# Designing a minibinder against a Bacillota universal stress protein

The surface covered by the binder on this universal stress protein from Bacillota comprises the edge of the C-terminal strand, the face of a neighbouring helix and the N-terminus. The starting design, a 67-residue minibinder, paired its first strand with that edge and laid its first helix alongside. None of these binders was made or assayed, so all structures and binding effects are predictions.

Target sequence: MYKKILVPLDGSERSIKALSHTVALAEKLAAKVTLMHVVPSLPPYVNTAVDHLGQVQQSIIEELMKNGKEMLEQFVSSISDKNIEVDTYTVMGQPADEILEKANQDNYELIVIGSRGLGEIKGYIMGSVSNRVSRHASCPVLIIR

Starting binder: DPAAADVLDVEYFANDASDAPVRELIDALAEILREMDDVAELRLTLRRNGRRREYVLRHDGAEEAHQ

The predicted pose of the binder on its target:
């Protein structure tokens, strides 16, 4: 039974396509959908003496998290006329790792993901995130091409 | 561009899914396909437990399964 569906989004054309198909699928399955965005981690910062660099990095992290949440809220608004239960989840980390952890810890029954994300080469069969997720997920993965 | 986008390709990956969950998914995909005016067929590649199967679902409700 596919009653709890996770949809990772990064704003790419493929992820938006995956969302539109997942909404249609969720209506047929009477499923709850979680829209997920992973804000990629900033490079590690080694701070030995400079407090201002730490404050700047924290401000950047906070703005990236805010932008990710706003992106998901816009997607929720765009599907508000559909008869499905939707929530959102924004986290910072490595995309494939965070997706796999969320799906496992919260017992999702399906992950629906686009074949490629932002900045990935057109013509490749699958991007790095979708490839890792499909190989390692604790539940089924549906890849939308 | 309706001439460019008449096939939807999807892949399904699972290690432990029984045939019953897969049948439910295929039926749901067939239902959404009938509502998609710009897609003539949906091609589903199943990858389960090291096995590969292909399904072709058509807008008119026809279904083909391949090994």
């Amino acid at each position: 039974m596919y009653k709890k569906i996770l949809v990772p989004l990064d704003g790419s054309e493929r992820s938006i396509k995956a969302l539109s198909h997942t909404v249609a699928l969720a209506e047929k399955l009477a499923a709850k959908v979680t829209l997920m965005h992973v804000v990629p981690s900033l490079p590690p910062y080694v701070n030995t003496a400079v407090d201002h660099l730490g404050q700047v990095q924290q401000s950047i992290i906070e703005e990236l998290m805010k932008n990710g949440k706003e992106m998901l809220e816009q997607f929720v608004s765009s599907i508000s006329d559909k008869n499905i239960e939707v929530d959102t989840y924004t986290v910072m980390g490595q995309p494939a790792d965070e997706i796999l952890e969320k799906a496992n810890q919260d017992n999702y029954e399906l992950i629906v993901i686009g074949s490629r994300g932002l900045g990935e080469i057109k013509g490749y069969i699958m991007g790095s995130v979708s490839n890792r997720v499909s190989r390692h997920a604790s539940c089924p993965v549906l890849i939308i091409r | 561009d309706p001439a460019a986008a008449d096939v939807l390709d999807v892949e399904y990956f699972a290690n432990d899914a029984s045939d019953a969950p897969v049948r439910e998914l295929i039926d749901a995909l067939a239902e959404i396909l009938r509502e998609m005016d710009d897609v003539a067929e949906l091609r589903l590649t199943l990858r389960r437990n090291g096995r590969r199967r292909e399904y072709v679902l058509r807008h008119d409700g026809a279904e083909e399964a391949h090994q």

Changes always refer to binder residues. Each round began from the working design, the best so far, and was compared with it.

## Round 1: P21W, L29Q, E35L

In the binder's helix, P21 lay against target Y2, L29 grazed target L25, and E35 formed a salt bridge with target K28. The predicted effect was strongly negative. W21 reached target K3, L29, E109 and P140, and Q29 hydrogen-bonded to target H21, but the salt bridge and both hydrogen bonds to target Y2 disappeared. The bulky tryptophan may have disturbed that corner.

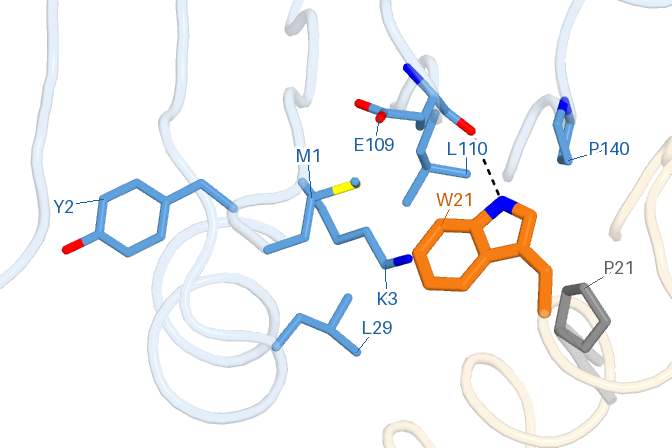
P21W beside target Y2, K3, E109 and P140, with the old side chain gray, the new one orange and target residues blue. Throughout, dashed lines are the polar contacts of just the one model drawn; the description keeps to bonds found in a majority of the models.

## Round 2: E11K, F13L, A17E

On the binder's strand, E11 formed a salt bridge with target R145 and F13 rested on target S134 and I143; loop residue A17 had no lasting contact. Predicted affinity fell steeply, and no reliable binding pose emerged. Placing a positive lysine beside the arginine plausibly contributed.

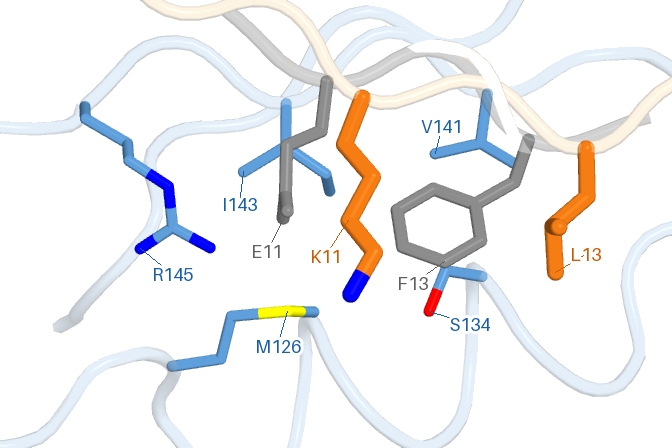
E11K and F13L with target S134, I143 and R145.

## Round 3: L8D, F13T, L25F

Strand residue L8 touched target H21, F13 covered target I143, and helix residue L25 sat against target Y2 and L25. The variant scored far below the working design and could not be placed with confidence. Aspartate and threonine both offer less nonpolar surface, a possible cause.

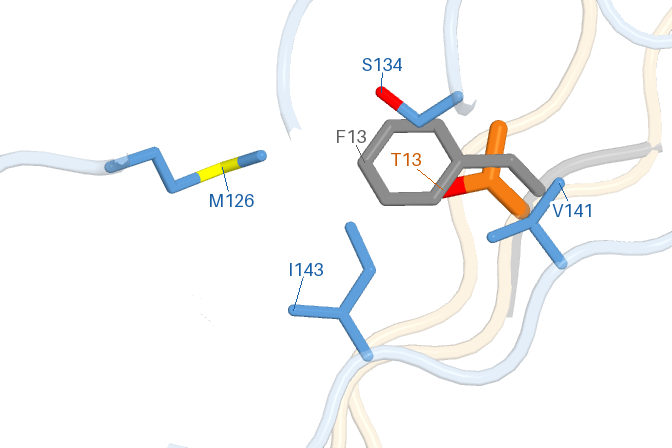
F13T with target S134, V141 and I143.

## Round 4: L8Y, Y12H, E31D

L8 leaned on target H21 and helix residue E31 on target K28, while strand residue Y12 hydrogen-bonded to target Y2 and covered target P140 and L142. These changes were predicted to weaken binding greatly, leaving the pose uncertain. Histidine may be too polar for that hydrophobic patch.

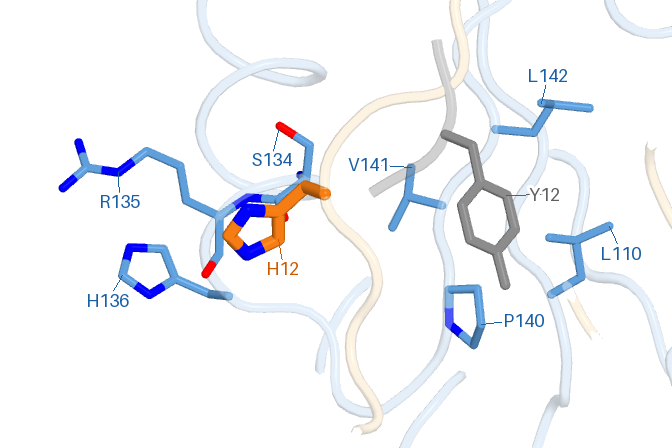
Y12H with target P140, V141 and L142.

## Round 5: L8I, D9E, F13L

Along the strand, L8 met target H21, D9 paired backbone to backbone with target R145, and F13 contacted target S134 and I143. Predicted affinity fell. E9 and L13 kept their predecessors' contacts, but I8 only brushed H21 and binder E11 stopped packing against R145, suggesting a looser fit.

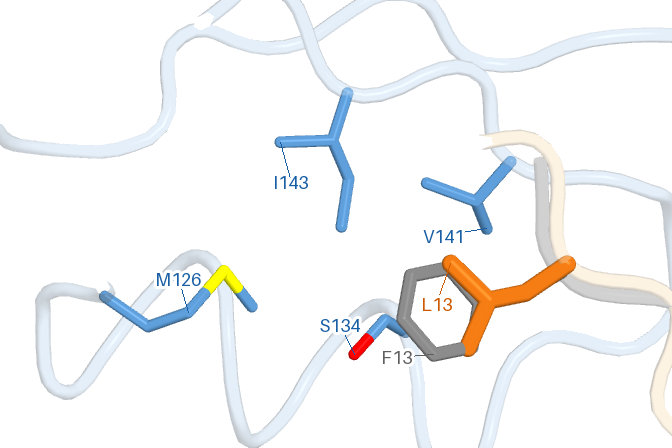
F13L with target S134, V141 and I143.

## Round 6: L8K, E11D, L29R

L8 lay on target H21, E11 paired with the charge of target R145, and L29 skimmed target L25. The predicted effect was heavily negative, with no dependable pose. Two leucines had become positive residues near a target helix already rich in lysine, and the shorter aspartate may have reached R145 poorly.

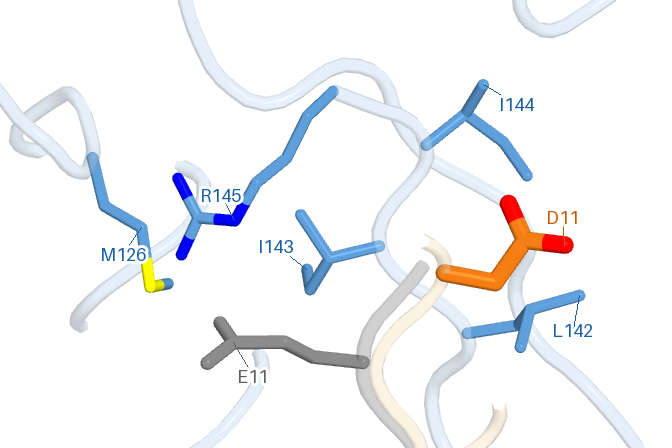
E11D with target I143 and R145.

## Round 7: E11V, A17I, E31K

E11 held target R145 and the backbone of target I143, A17 had no steady partner, and E31 touched target K28. The design scored far below the working one, and its pose moved. V11 took up contacts with target S134 and V141, formerly partners of F13, while binder D6 reached target K17 and H21; I17 and K31 made no stable contact. The strand apparently slipped register, perhaps for want of its salt bridge.

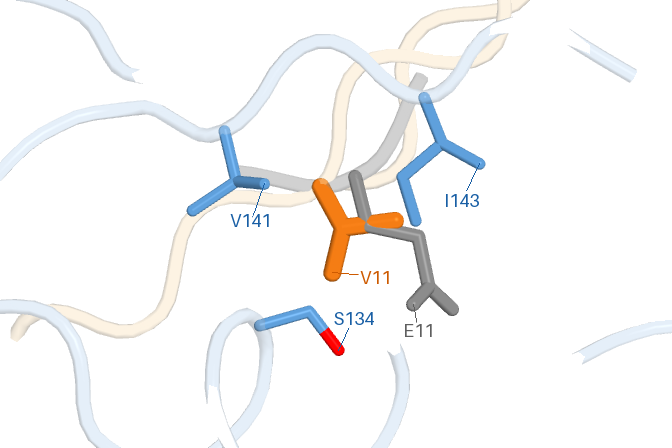
E11V with target S134, V141 and I143.

## Round 8: Y12E, L29K, E31Q

Y12 covered target Y2, P140 and L142, L29 lightly touched target L25, and E31 met target K28. Predicted affinity dropped sharply, and the complex had no trustworthy arrangement. Burying glutamate against proline and leucine would probably be costly.

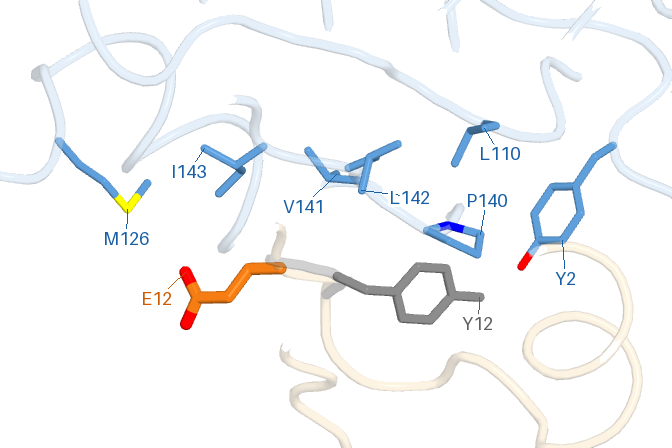
Y12E with target Y2, P140 and L142.

## Round 9: D9L, Y12F, E31Y

D9 paired with target R145, Y12 hydrogen-bonded to target Y2, and E31 lay against target K28. The predicted effect was positive, and this became the working design. L9 kept the backbone pairing, which needs no particular side-chain group, and Y31 stayed on K28. F12 gave up the hydrogen bond and packed against target P140, V141 and L142. Binder E24 gained contact with target Y2, while P21 stopped packing there and E35 lost its salt bridge. A fully nonpolar ring may suit the patch, though no change was tried alone.

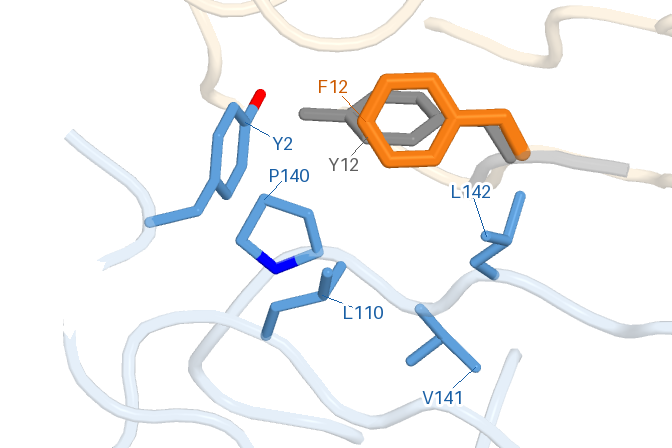
Y12F with target Y2, P140, V141 and L142.

## Round 10: F13M, E24Q, L25F

F13 rested on target S134 and I143, helix residue E24 on target M1, Y2 and L29, and L25 on target Y2 and L25. The changes were predicted to weaken binding severely. M13 traded I143 for target V141, Q24 kept just a glancing contact with M1, and F25 reached target L110 and L142. The new packing apparently did not offset the losses.

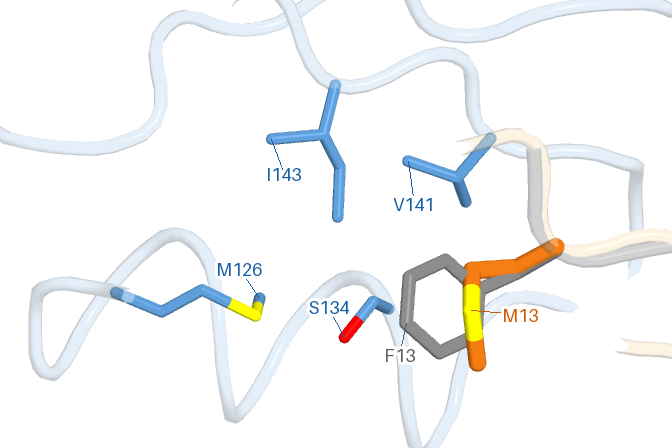
F13M with target S134, V141 and I143.

## Round 11: L9V, V22Y, L29R

L9 paired with target R145, helix residue V22 grazed target Y2, and L29 now touched target L142. This variant scored far below the working design, without a credible pose. Arginine probably fits poorly against the nonpolar L142, and tyrosine may have added crowding.

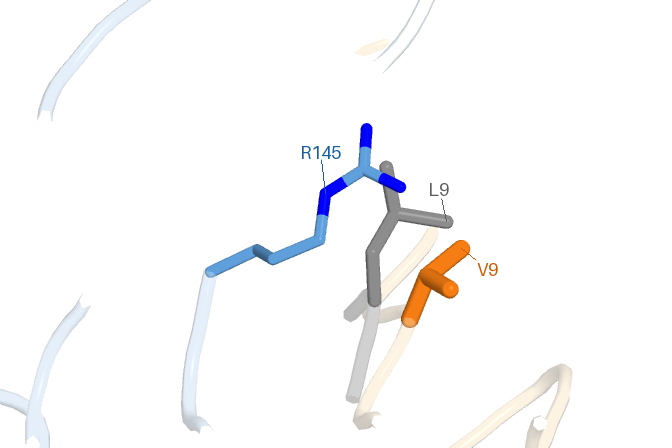
L9V with target R145.

## Round 12: L25M, Y31E, I32R

Within the helix, L25 contacted target Y2 and L25, Y31 target K28, and I32 target A24 and L25. Predicted affinity rose, and all three changes were carried forward. M25 lay against target Y2 and L110, E31 stayed on K28, and R32 hydrogen-bonded to target H21 while still touching A24. Binder A14 regained target P140, and E35 its salt bridge. Flexible methionine and a long side chain with a polar tip may have seated the helix better; their separate contributions are unknown.

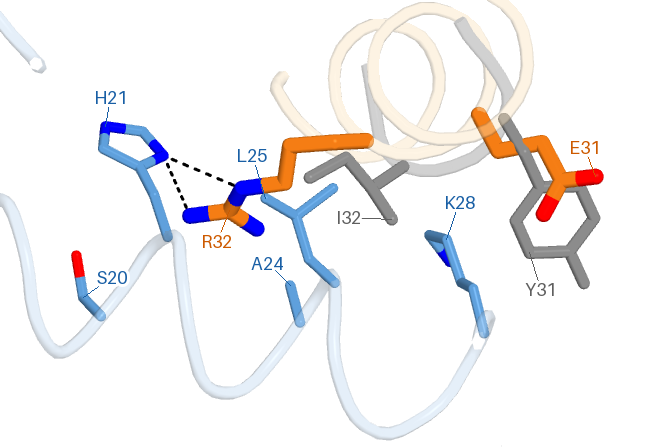
I32R and Y31E with target H21, A24 and K28.

## Round 13: L8V, D27N, E35D

L8 touched target H21, helix residue D27 had no regular partner, and E35 formed a salt bridge with target K28. The predicted effect was negative. V8 and D35 kept those contacts and binder R32 gained a hydrogen bond to target S20, but A14 left target P140 and E24 lost its hydrogen bond to target M1. The shorter side chains may have shifted the binder subtly.

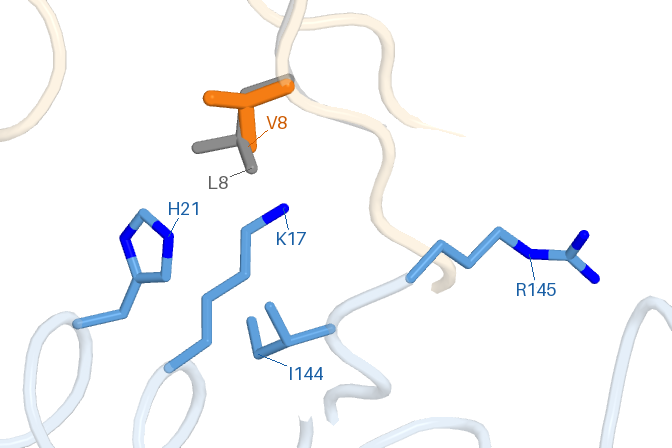
L8V with target K17 and H21.

## Round 14: L8V, P21A, R51E

L8 met target H21, P21 touched target M1 and hydrogen-bonded through its backbone to target Y2, and R51, on the third strand, had no steady contact. Predicted affinity was essentially unchanged, and the working design stayed. V8 kept H21, A21 kept the hydrogen bond and E51 remained unengaged, though binder L29 left target L142. Valine thus seemed tolerable at position 8, pointing suspicion for round 13 toward D27N or E35D.

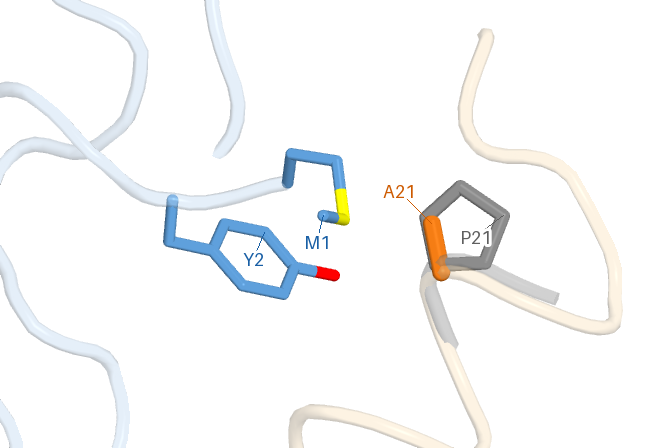
P21A with target M1 and Y2.

## Round 15: M25F, L29E, R32Y

M25 sat on target Y2 and L110, L29 on target L25 and L142, and R32 hydrogen-bonded to target H21. These changes were predicted to weaken binding. F25 added target L25 and L142, and E29 and Y32 both engaged H21. However, binder L8 lost H21, F12 lost target V141 and E24 lost its hydrogen bond to target M1. The incoming side chains may have displaced their neighbours.

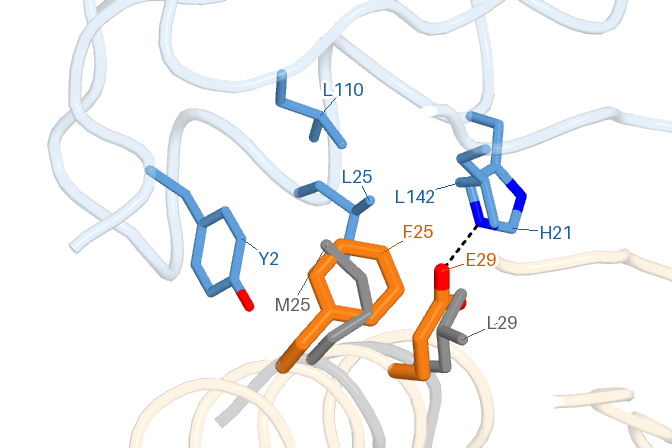
M25F and L29E with target Y2, H21, L25, L110 and L142.

## Round 16: F13Y, E24D, L29A

F13 covered target S134 and I143, E24 hydrogen-bonded to the backbone of target M1, and L29 contacted target L25 and L142. Predicted affinity fell a long way, and no convincing pose was found. Shortening two helix side chains could have loosened the interface, although the tyrosine hydroxyl may also have mattered.

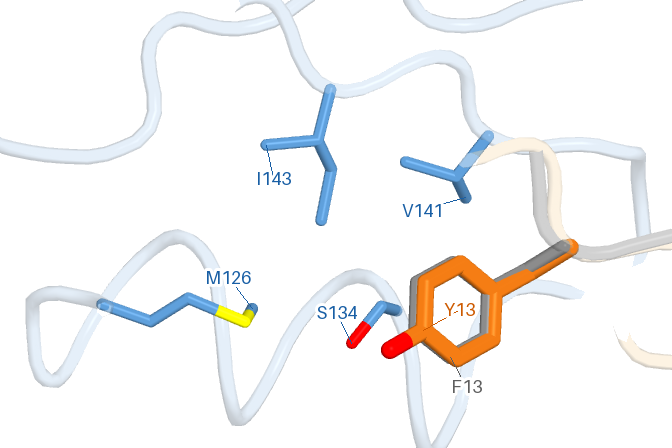
F13Y with target S134, V141 and I143.

## Round 17: L8E, E11L, V22A

L8 rested on target H21, E11 formed its salt bridge with target R145, and V22 brushed target Y2. The result scored far below the working design, with its placement unresolved. Leucine cannot pair with arginine's charge, a likely factor.

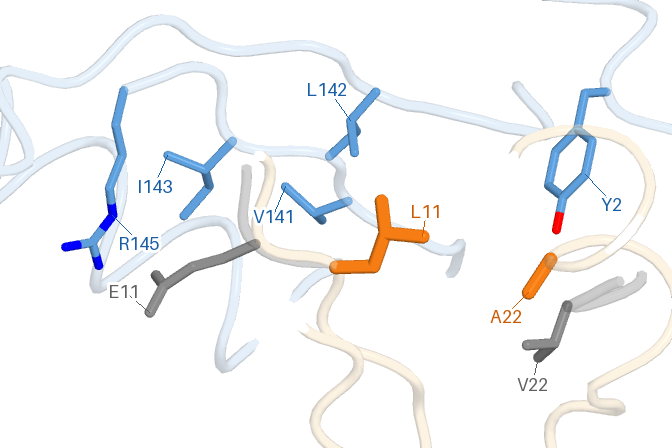
E11L and V22A with target Y2, I143 and R145.

## Round 18: L9I, F12G, A28G

L9 paired with target R145, F12 covered target Y2, P140, V141 and L142, and helix residue A28 touched target L29. The predicted effect was strongly negative, and the binder had no well-defined position. Glycine removes side-chain packing and tends to destabilize strands and helices, which could explain both.

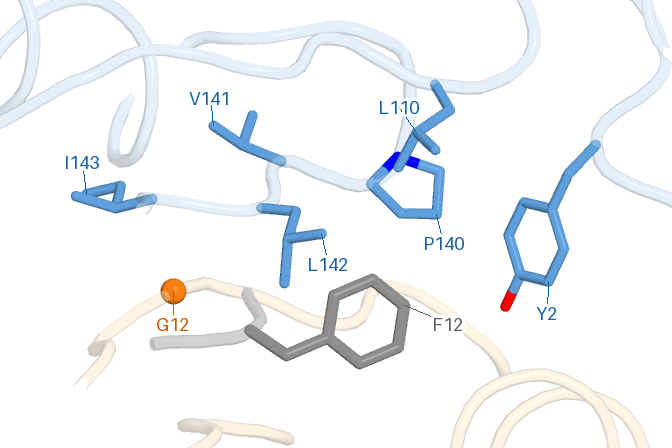
F12G with target Y2, P140, V141 and L142.

## The resulting design

The best design came from round 12. It scored above the start, had a confidently modelled interface, and carried D9L, Y12F, L25M and I32R, with position 31 back to glutamate.

Final binder: DPAAADVLLVEFFANDASDAPVREMIDALAERLREMDDVAELRLTLRRNGRRREYVLRHDGAEEAHQ

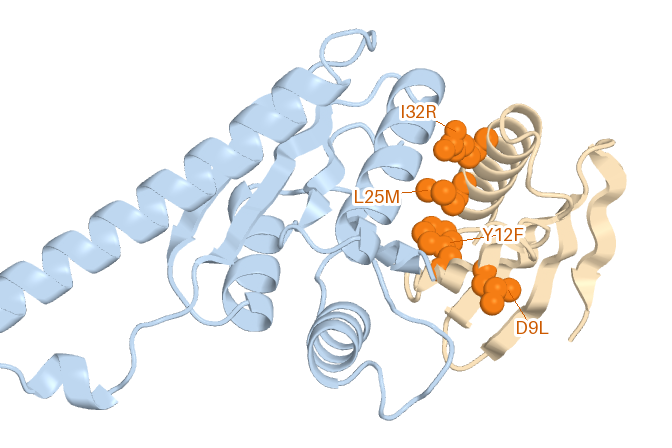
The final complex, with the target pale blue, the binder pale orange and side chains differing from the start as orange spheres.

## What this target wants from a binder

Because changes came in groups, preferences at single positions are inferences. The predictions favor a strand whose positions 9, 11 and 13 pair with the backbone of target R145, I143 and V141. Its preferred side chains were glutamate at 11 for target R145, phenylalanine at 12 for the patch around target P140 and L142, and phenylalanine at 13 over target S134 and I143. Leucine or valine at 8 suited target H21, and the unvaried V10 lay on target L142.

In the helix, the predictions favor proline or alanine at 21 and glutamate at 24 by the target's N-terminus, methionine at 25 against target Y2 and L110, and leucine at 29 against target L25 and L142. Arginine at 32 reached target H21, and glutamates at 31 and 35 faced target K28.

The changes to avoid are those seen only in designs with weaker predicted binding: any replacement of binder E11, F13, E24 or L29, a charge at 8, histidine, glutamate or glycine at 12, tryptophan at 21, and phenylalanine at 25.